# Fitting an antibody to a DUF6894 protein

A surface that mixes hydrophobic and charged side chains poses a chemical problem: a binder must cover the nonpolar groups while compensating polar ones for the water they lose. The site on this DUF6894 domain-containing protein from Rhizobiaceae is such a surface.

Target sequence: MTRYFFHICSRAERIEDREGADFNTLNAALDDARLAAREILAEDVRKGQVDETRMFEIVDESGRLVARMPFSDAIN

Starting antibody Fv: VH: EVQLQQSGPELVKPGASVKMSCKASGYIFRWFFMHWVKQKPGQGLEWIGYIDPLFDETKYNEKFKGKATLTSDKSSSTAYMELSSLTSEDSAVYYCARNAPFDYWGQGTLVTVSA VL: DIVMTQSPATLSVTPGDRVSLSCRASQSIGNALHWYRQKSHESPRLLIKYASTLESGIPSRFSGSGSGSDFTLSINSVEPEDVGVYYCQNSRGDALTFGSGTKLEIK

Predicted starting complex, target first:
């Protein structure tokens, strides 16, 4: 199990994930991030407020960025 | 399955440049950093640097600044490394590797610098 | 740069032996320590990540322990296929640095 943190970054702001979540693999963490991004985008559409610059920055416990996933990539 | 396929061996003269490639498949190329690692014959591993293909941002080990240039092409899922002003000290196998920790490695590109 | 010191340089063993390989960092790196094995004429392969997490597909005879500056890779029953050079690698610092390696040989 490896703990990853899923920060939401956009042109205007950064929302830090202080809790994180444990995964066996980075691929599993990215799968979860994709589903989460889809849920966030769906809520934004319902509210009429879509920020197309948002992405996840996935960071390990040492603070090293291990992946970036634009939210737009979650819906393809 | 993730694969990193590197370009073939290079035999080059001192003072020349060489550009090698690392073609990625089986994952979304722009999501992950691509690192490069040097290994001289019979010796250990030395980190060169990385490229972030999403933004074309690079970071280099200070030792390799001015020697190595990292680029990428998202449309072909390919990372590149160019080595300039080659000397015998540049004779090595060069690996591309995904992320850190390096979970996937290319097969290596052998560069031989010979007069 | 964080210097990674591995010992011993070479370890000669008999199949079935339990072995331990040491890696020491010149300053604390938390759990940002990873282990690779490189077989002859092959690319390195990730074995252990974050000091103690076994990489998917790696046999359970491999384990890692330690934190901070002192780390150990253990093989509880060496098999002939385990021959190769083992590298530790720090990912805490700005520069990613490897140890000089421990060569594992079968007698």
């Amino acid at each position: 199990m490896t703990r990853y943190f899923f920060h939401i970054c956009s042109r205007a702001e950064r929302i830090e994930d202080r809790e994180g979540a444990d995964f066996n693999t980075l691929n599993a963490a990215l799968d979860d991030a994709r589903l989460a991004a889809r849920e966030i985008l769906a809520e934004d559409v319902r509210k009429g407020q879509v920020d197309e610059t948002r992405m996840f920055e996935i960071v390990d416990e040492s603070g090293r960025l291990v992946a970036r996933m634009p939210f737009s990539d979650a819906i393809n | 399955e993730v694969q990193l396929q590197q370009s073939g061996p290079e035999l080059v003269k001192p003072g020349a440049s060489v550009k090698m490639s690392c073609k990625a498949s089986g994952y979304i190329f722009r999501w992950f950093f691509m690192h490069w690692v040097k290994q001289k014959p019979g010796q250990g591993l030395e980190w060169i640097g990385y490229i972030d293909p999403l933004f074309d941002e690079t970071k280099y080990n200070e030792k390799f600044k001015g020697k190595a240039t990292l680029t990428s092409d998202k449309s072909s899922s390919t990372a590149y490394m160019e080595l300039s002003s080659l000397t015998s000290e540049d004779s090595a196998v060069y690996y591309c590797a995904r992320n850190a920790p390096f979970d996937y490695w290319g097969q290596g590109t052998l560069v031989t610098v010979s007069a | 740069d964080i210097v990674m010191t591995q010992s011993p340089a070479t370890l000669s063993v008999t199949p079935g032996d339990r072995v331990s390989l040491s890696c020491r960092a010149s300053q604390s790196i938390g759990n940002a320590l990873h282990w690779y094995r490189q077989k002859s004429h092959e690319s390195p392969r990730l074995l252990i990540k974050y000091a103690s997490t076994l990489e998917s597909g790696i046999p359970s005879r491999f384990s890692g322990s330690g934190s901070g500056s002192d780390f150990t890779l253990s093989i509880n029953s060496v098999e002939p296929e385990d021959v190769g050079v083992y590298y530790c690698q720090n990912s805490r610092g700005d520069a990613l640095t490897f140890g000089s390696g421990t060569k594992l040989e079968i007698k």

Binder residues are labelled HC (heavy chain) or LC (light chain), and unlabelled residues belong to the target. Numbering is sequential along each chain. All structures and effects on binding are computational judgments of a modelled interface, not measurements. Each design is compared with the parent sequence, the best so far, from which it is made.

## The strands and the R64 loop

Combining HC L54Y with LC Y50R is predicted to destabilize the complex severely. In the parent sequence, HC L54 rests against M55, R68 and P70, while LC Y50 lies against T2 and D60 and hydrogen-bonds to the latter. The mutant cannot be placed reliably on the target, so neither mutation can be singled out.

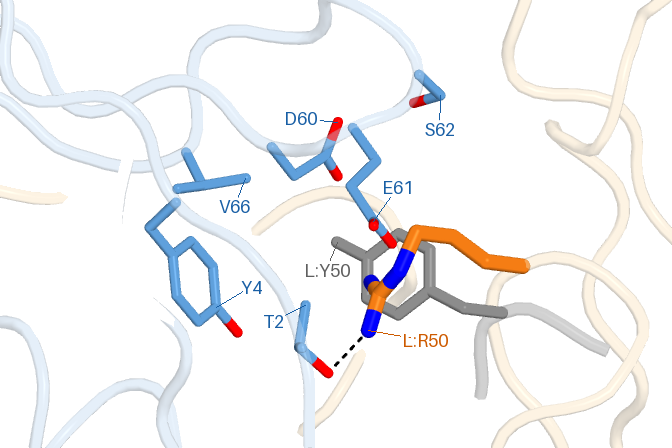
LC Y50R near T2, Y4, D60 and E61, with the old side chain gray, the new one orange and target residues blue. Dashes in these pictures mark polar contacts in a single prediction; some don't hold up in repeat predictions, and the text doesn't count them.

HC N99G with LC G93S is predicted to stabilize the complex, and both mutations enter the parent sequence. Glycine gives up the hydrogen bond from HC N99 to the V66 backbone, while LC S93 preserves a backbone hydrogen bond to R64. These contacts do not explain the gain.

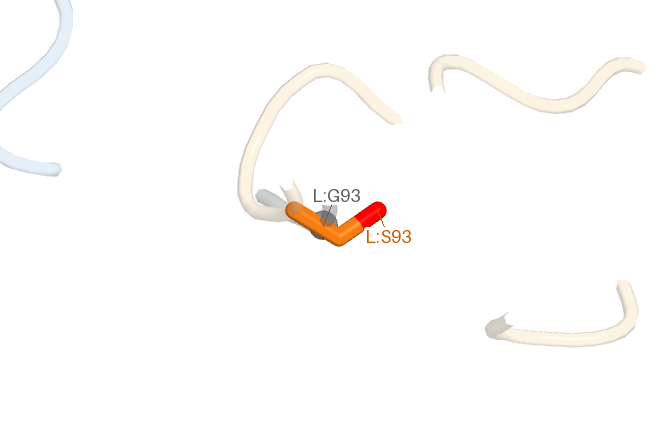
LC G93S, with no target residue close enough to be drawn.

A design carrying HC F32M and LC S91Q is predicted to destabilize the complex greatly. The HC F32 ring touches L26, L30 and A67, whereas methionine reaches only L26, and neighbouring HC W31 loses its packing with R68. LC Q91 adds a hydrogen bond to D60 and contact with R64, but these apparently cannot offset the lost packing or the cost of fitting a longer side chain.

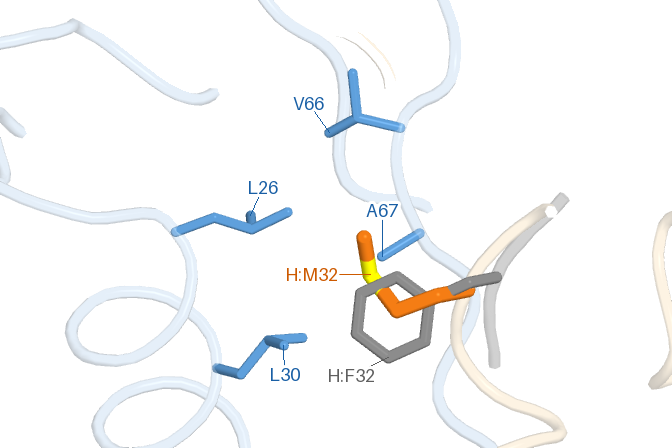
HC F32M beside L26, L30, V66 and A67.

Together, HC Y50E and HC A100W are predicted to destabilize the complex. Neither original residue engages the target much. The new tryptophan lies against R64, but the glutamate only grazes it, so the design may add bulk and charge without enough in return.

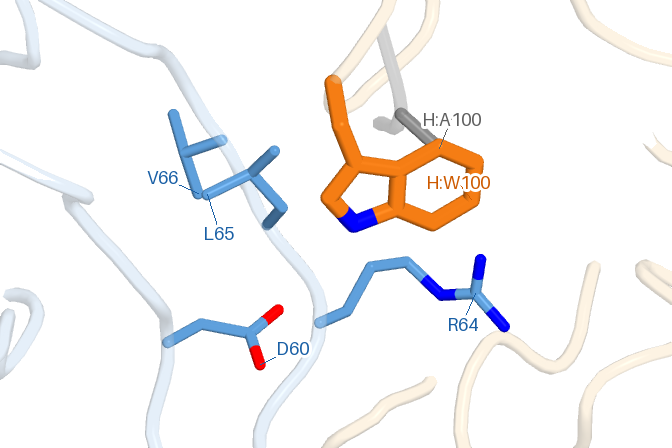
HC A100W near D60, R64, L65 and V66.

## The helix and the charged patches

Pairing HC F32Y with LC S91T is predicted to stabilize the complex, and both are carried forward. Tyrosine lets go of A67 but keeps an aromatic ring against L26 and L30 and adds a hydrogen bond to N27, a plausible match for a helix with both polar and nonpolar groups. LC T91 retains the backbone bond to R64. Elsewhere, HC E57 forms a salt bridge with R68 and HC R98 bonds to N27, so the gain may have several sources.

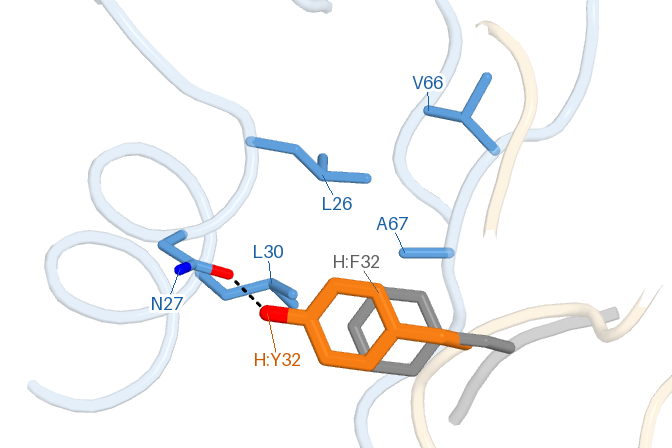
HC F32Y beside L26, N27, L30, V66 and A67.

With LC N31S and LC R92K, predicted stability is essentially unchanged, and the parent sequence stays. Serine loses the hydrogen bond to E61, while lysine makes one to the backbone of S62, a residue the arginine only brushes. The changes may cancel, or both may matter little.

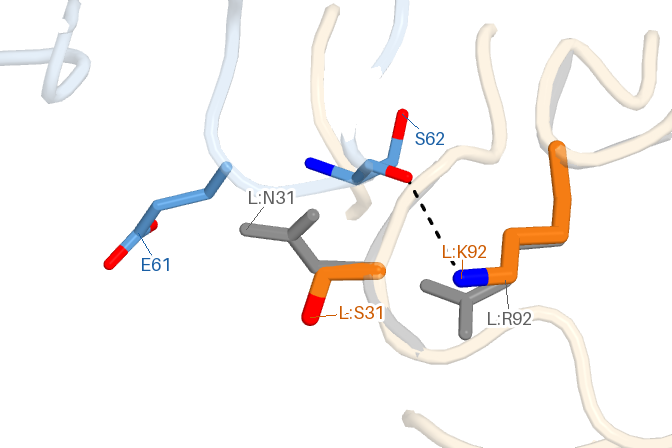
LC R92K and LC N31S near E61 and S62.

HC L54F plus LC T91Q is predicted to destabilize the complex. Phenylalanine adds M55 to the leucine's contacts with R68 and P70, and glutamine again reaches D60. However, HC E57 loses its salt bridge to R68 and HC R98 its bond to N27. Larger side chains may gain local contacts at the expense of the fit elsewhere.

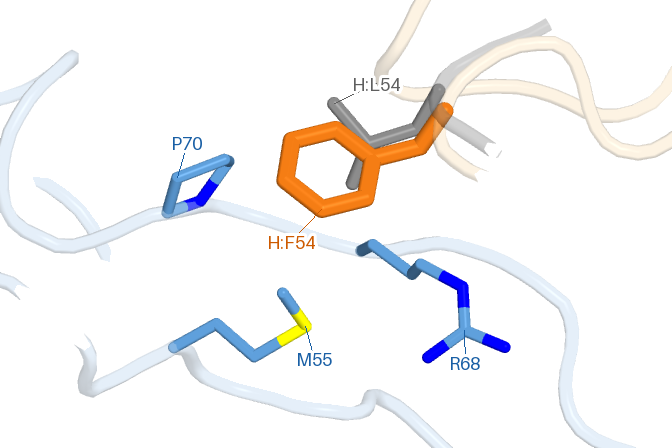
HC L54F beside M55, R68 and P70.

Introducing LC D94Q and LC L96E is predicted to destabilize the complex. LC E96 keeps the leucine's contact with R64 and adds a salt bridge, while LC Q94 loses a marginal contact with that arginine. Meanwhile, the hydrogen bonds from HC W31 to the R68 backbone and from HC R98 to N27 disappear. The new ion pair may not repay these losses and the cost of desolvating a carboxylate.

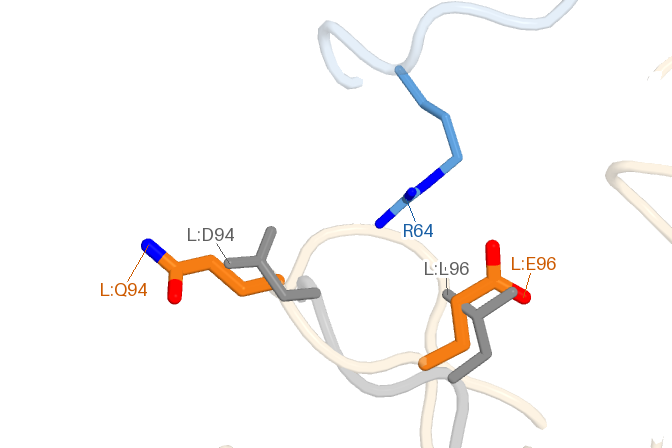
LC L96E and LC D94Q near R64.

On its own, HC D52E is predicted to stabilize the complex, and it joins the parent sequence. Aspartate already forms a salt bridge with R68; glutamate, one methylene longer, keeps it and also lies against the arginine. HC F33 gains contact with V66 and HC L54 with M55, although HC W31 parts from R34 and HC R98 from N27. The extra reach probably lets the heavy chain sit better on the strands.

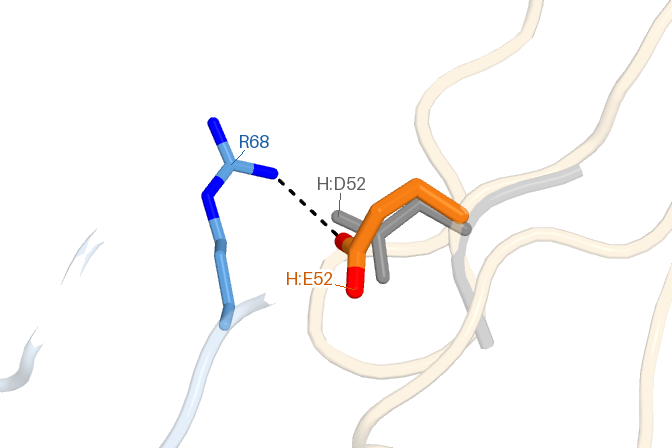
HC D52E beside R68.

The combination of HC Y32F and LC T91I is predicted to destabilize the complex. Each mutation removes a hydroxyl. Phenylalanine still covers L26 and L30 but cannot bond to N27, while isoleucine keeps the backbone bond to R64. The missing N27 bond is a likely cause, though a larger, nonpolar residue at LC 91 may contribute.

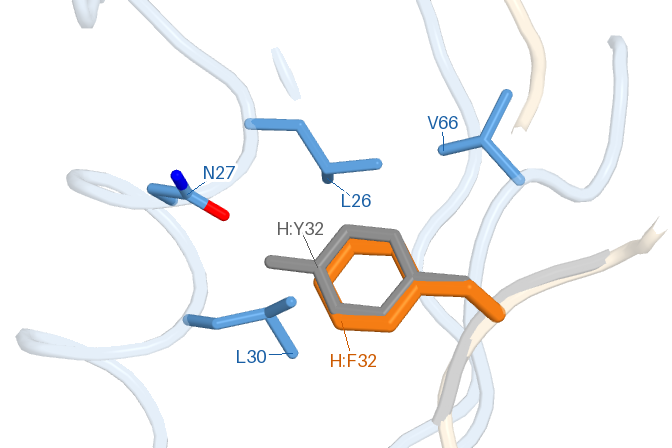
HC Y32F near L26, N27, L30 and V66.

## The patch around M69 and the interface rim

HC W31T with LC A32Q is predicted to destabilize the complex sharply. In the parent sequence, the tryptophan nestles against L30, M69 and D73, hydrogen-bonds to D73 and pairs its backbone with that of R68. LC A32 merely skims S62. The mutant has no dependable modelled arrangement; loss of the indole is the likelier cause, but it is not isolated.

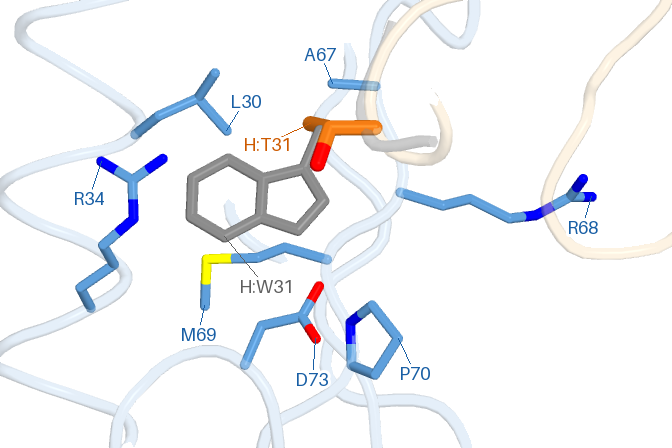
HC W31T among L30, R34, R68, M69 and D73.

The single mutation LC N31R is predicted to leave stability about the same and is not retained. A salt bridge to E61 replaces a hydrogen bond. Competition from water and the cost of ordering a flexible arginine may cancel the added attraction.

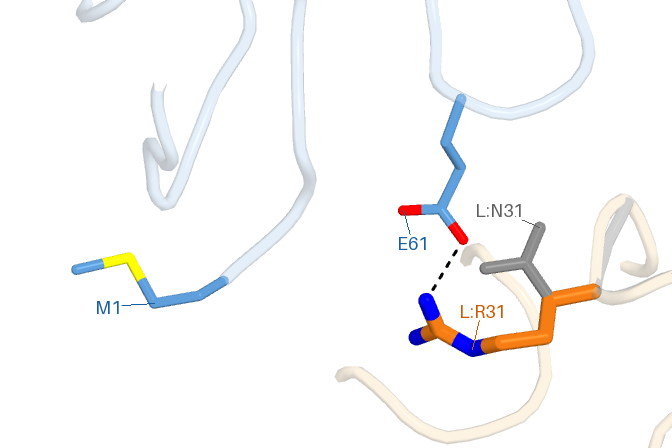
LC N31R near M1 and E61.

A design with HC F55L and LC D94E is predicted neither to stabilize nor to destabilize the complex appreciably, so the parent sequence stands. Leucine keeps the contact with R68 but loses M55, and LC E94, like the aspartate, hardly meets R64. The ring at HC 55 appears dispensable.

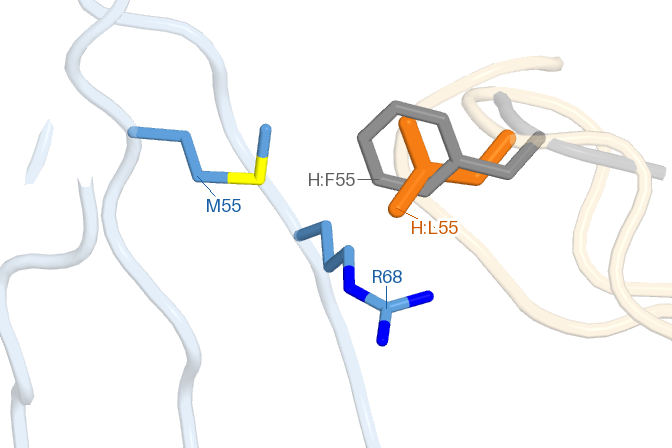
HC F55L beside M55 and R68.

HC G99S makes no clear difference to predicted stability, and glycine stays. A glancing contact with V66 gives way to one with L26, and HC R98 regains its bond to N27. That bond alone seems insufficient to improve the complex.

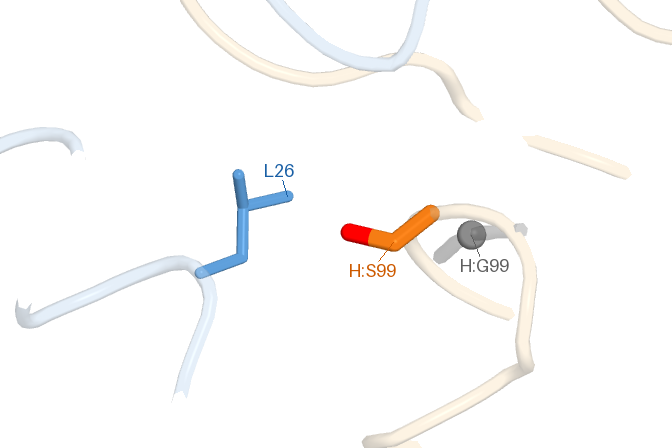
HC G99S near L26.

For HC R30H, the prediction is a complex of similar stability, and the mutation is not kept. Histidine hydrogen-bonds to D73 where arginine forms a salt bridge, suggesting that a full positive charge is unnecessary here.

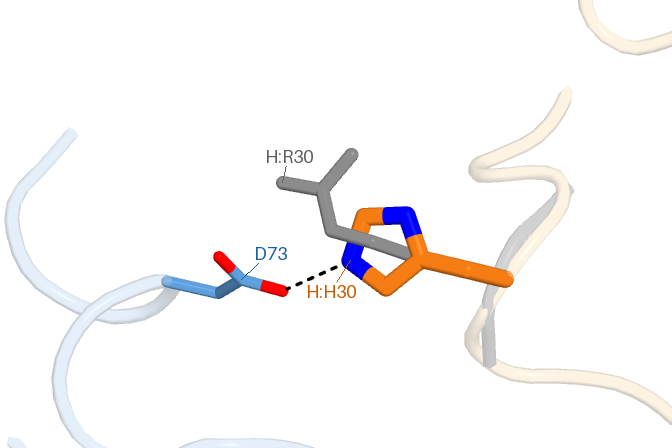
HC R30H beside D73.

Making HC R30L and HC W31K together is predicted to destabilize the complex severely. Leucine cannot supply the arginine's polar contact with D73, and lysine offers a flexible, charged chain in place of the broad ring against L30 and M69. These are chemical inferences, since the mutant's placement is too uncertain to show new contacts.

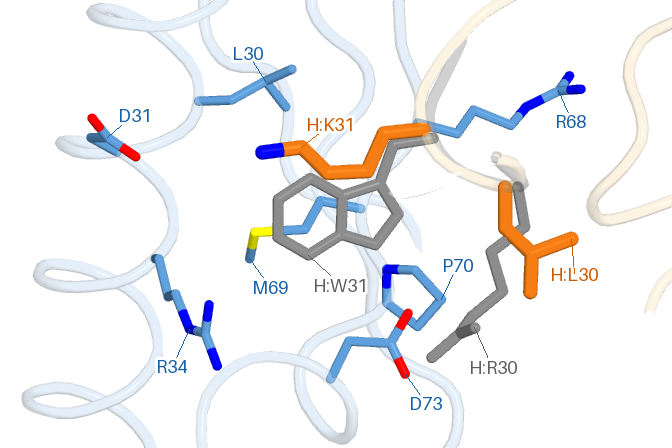
HC W31K and HC R30L, laid onto the parent sequence's pose, near target residues L30, D31, R34, M69 and D73.

HC W31V combined with LC T53S is predicted to destabilize the complex greatly. Valine retains contact with L30 and the backbone bond to R68 but no longer reaches M69 or D73. LC S53, like the threonine, only brushes M1 and T2. The loss therefore probably comes from removing the indole, for which backbone pairing seems no substitute.

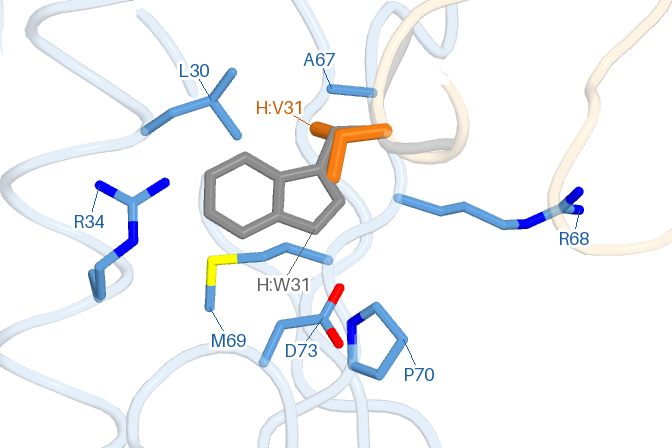
HC W31V among L30, R68, M69, P70 and D73.

## The whole interface

The best design carries HC F32Y, HC D52E, HC N99G, LC S91T and LC G93S. Together they are predicted to stabilize the complex greatly relative to the start, and the interface is modelled with confidence.

Final sequence: VH: EVQLQQSGPELVKPGASVKMSCKASGYIFRWYFMHWVKQKPGQGLEWIGYIEPLFDETKYNEKFKGKATLTSDKSSSTAYMELSSLTSEDSAVYYCARGAPFDYWGQGTLVTVSA VL: DIVMTQSPATLSVTPGDRVSLSCRASQSIGNALHWYRQKSHESPRLLIKYASTLESGIPSRFSGSGSGSDFTLSINSVEPEDVGVYYCQNTRSDALTFGSGTKLEIK

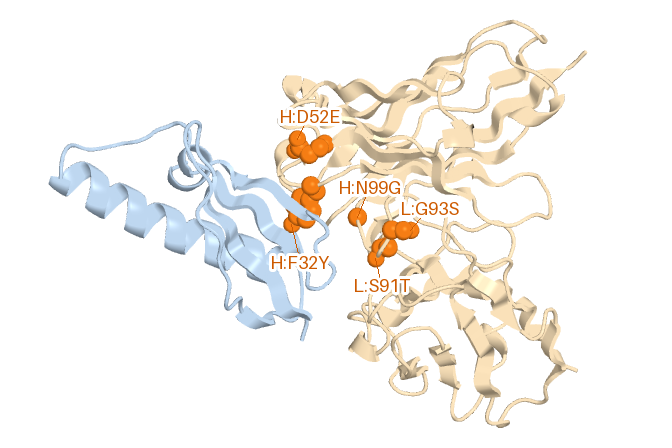
The final complex, with the target pale blue, the binder pale orange and side chains that differ from the start as orange spheres.

The predictions favor tryptophan at HC 31, spanning L30, M69 and D73, beside tyrosine at HC 32, which covers L26 and L30 and bonds to N27. At R68 they favor the reach of glutamate at HC 52, the only gain traced to a single mutation, with HC E57 and the hydrophobic HC L54 alongside. Small residues suit HC 99. On the light chain, the favored design places LC Y50 against T2 and D60 and holds R64 with LC L96 and backbone bonds involving the small polar LC T91 and LC S93. HC 30, HC 55 and LC 31 tolerate some variation.

The chief change to avoid is replacing HC W31. The predictions also disfavor methionine at HC 32, larger residues at HC 54, HC 100 or LC 91, and new charges at HC 50, LC 50 or LC 96, although all these warnings rest on paired mutations. On this surface, an added salt bridge or hydrogen bond does not by itself ensure a more stable predicted complex.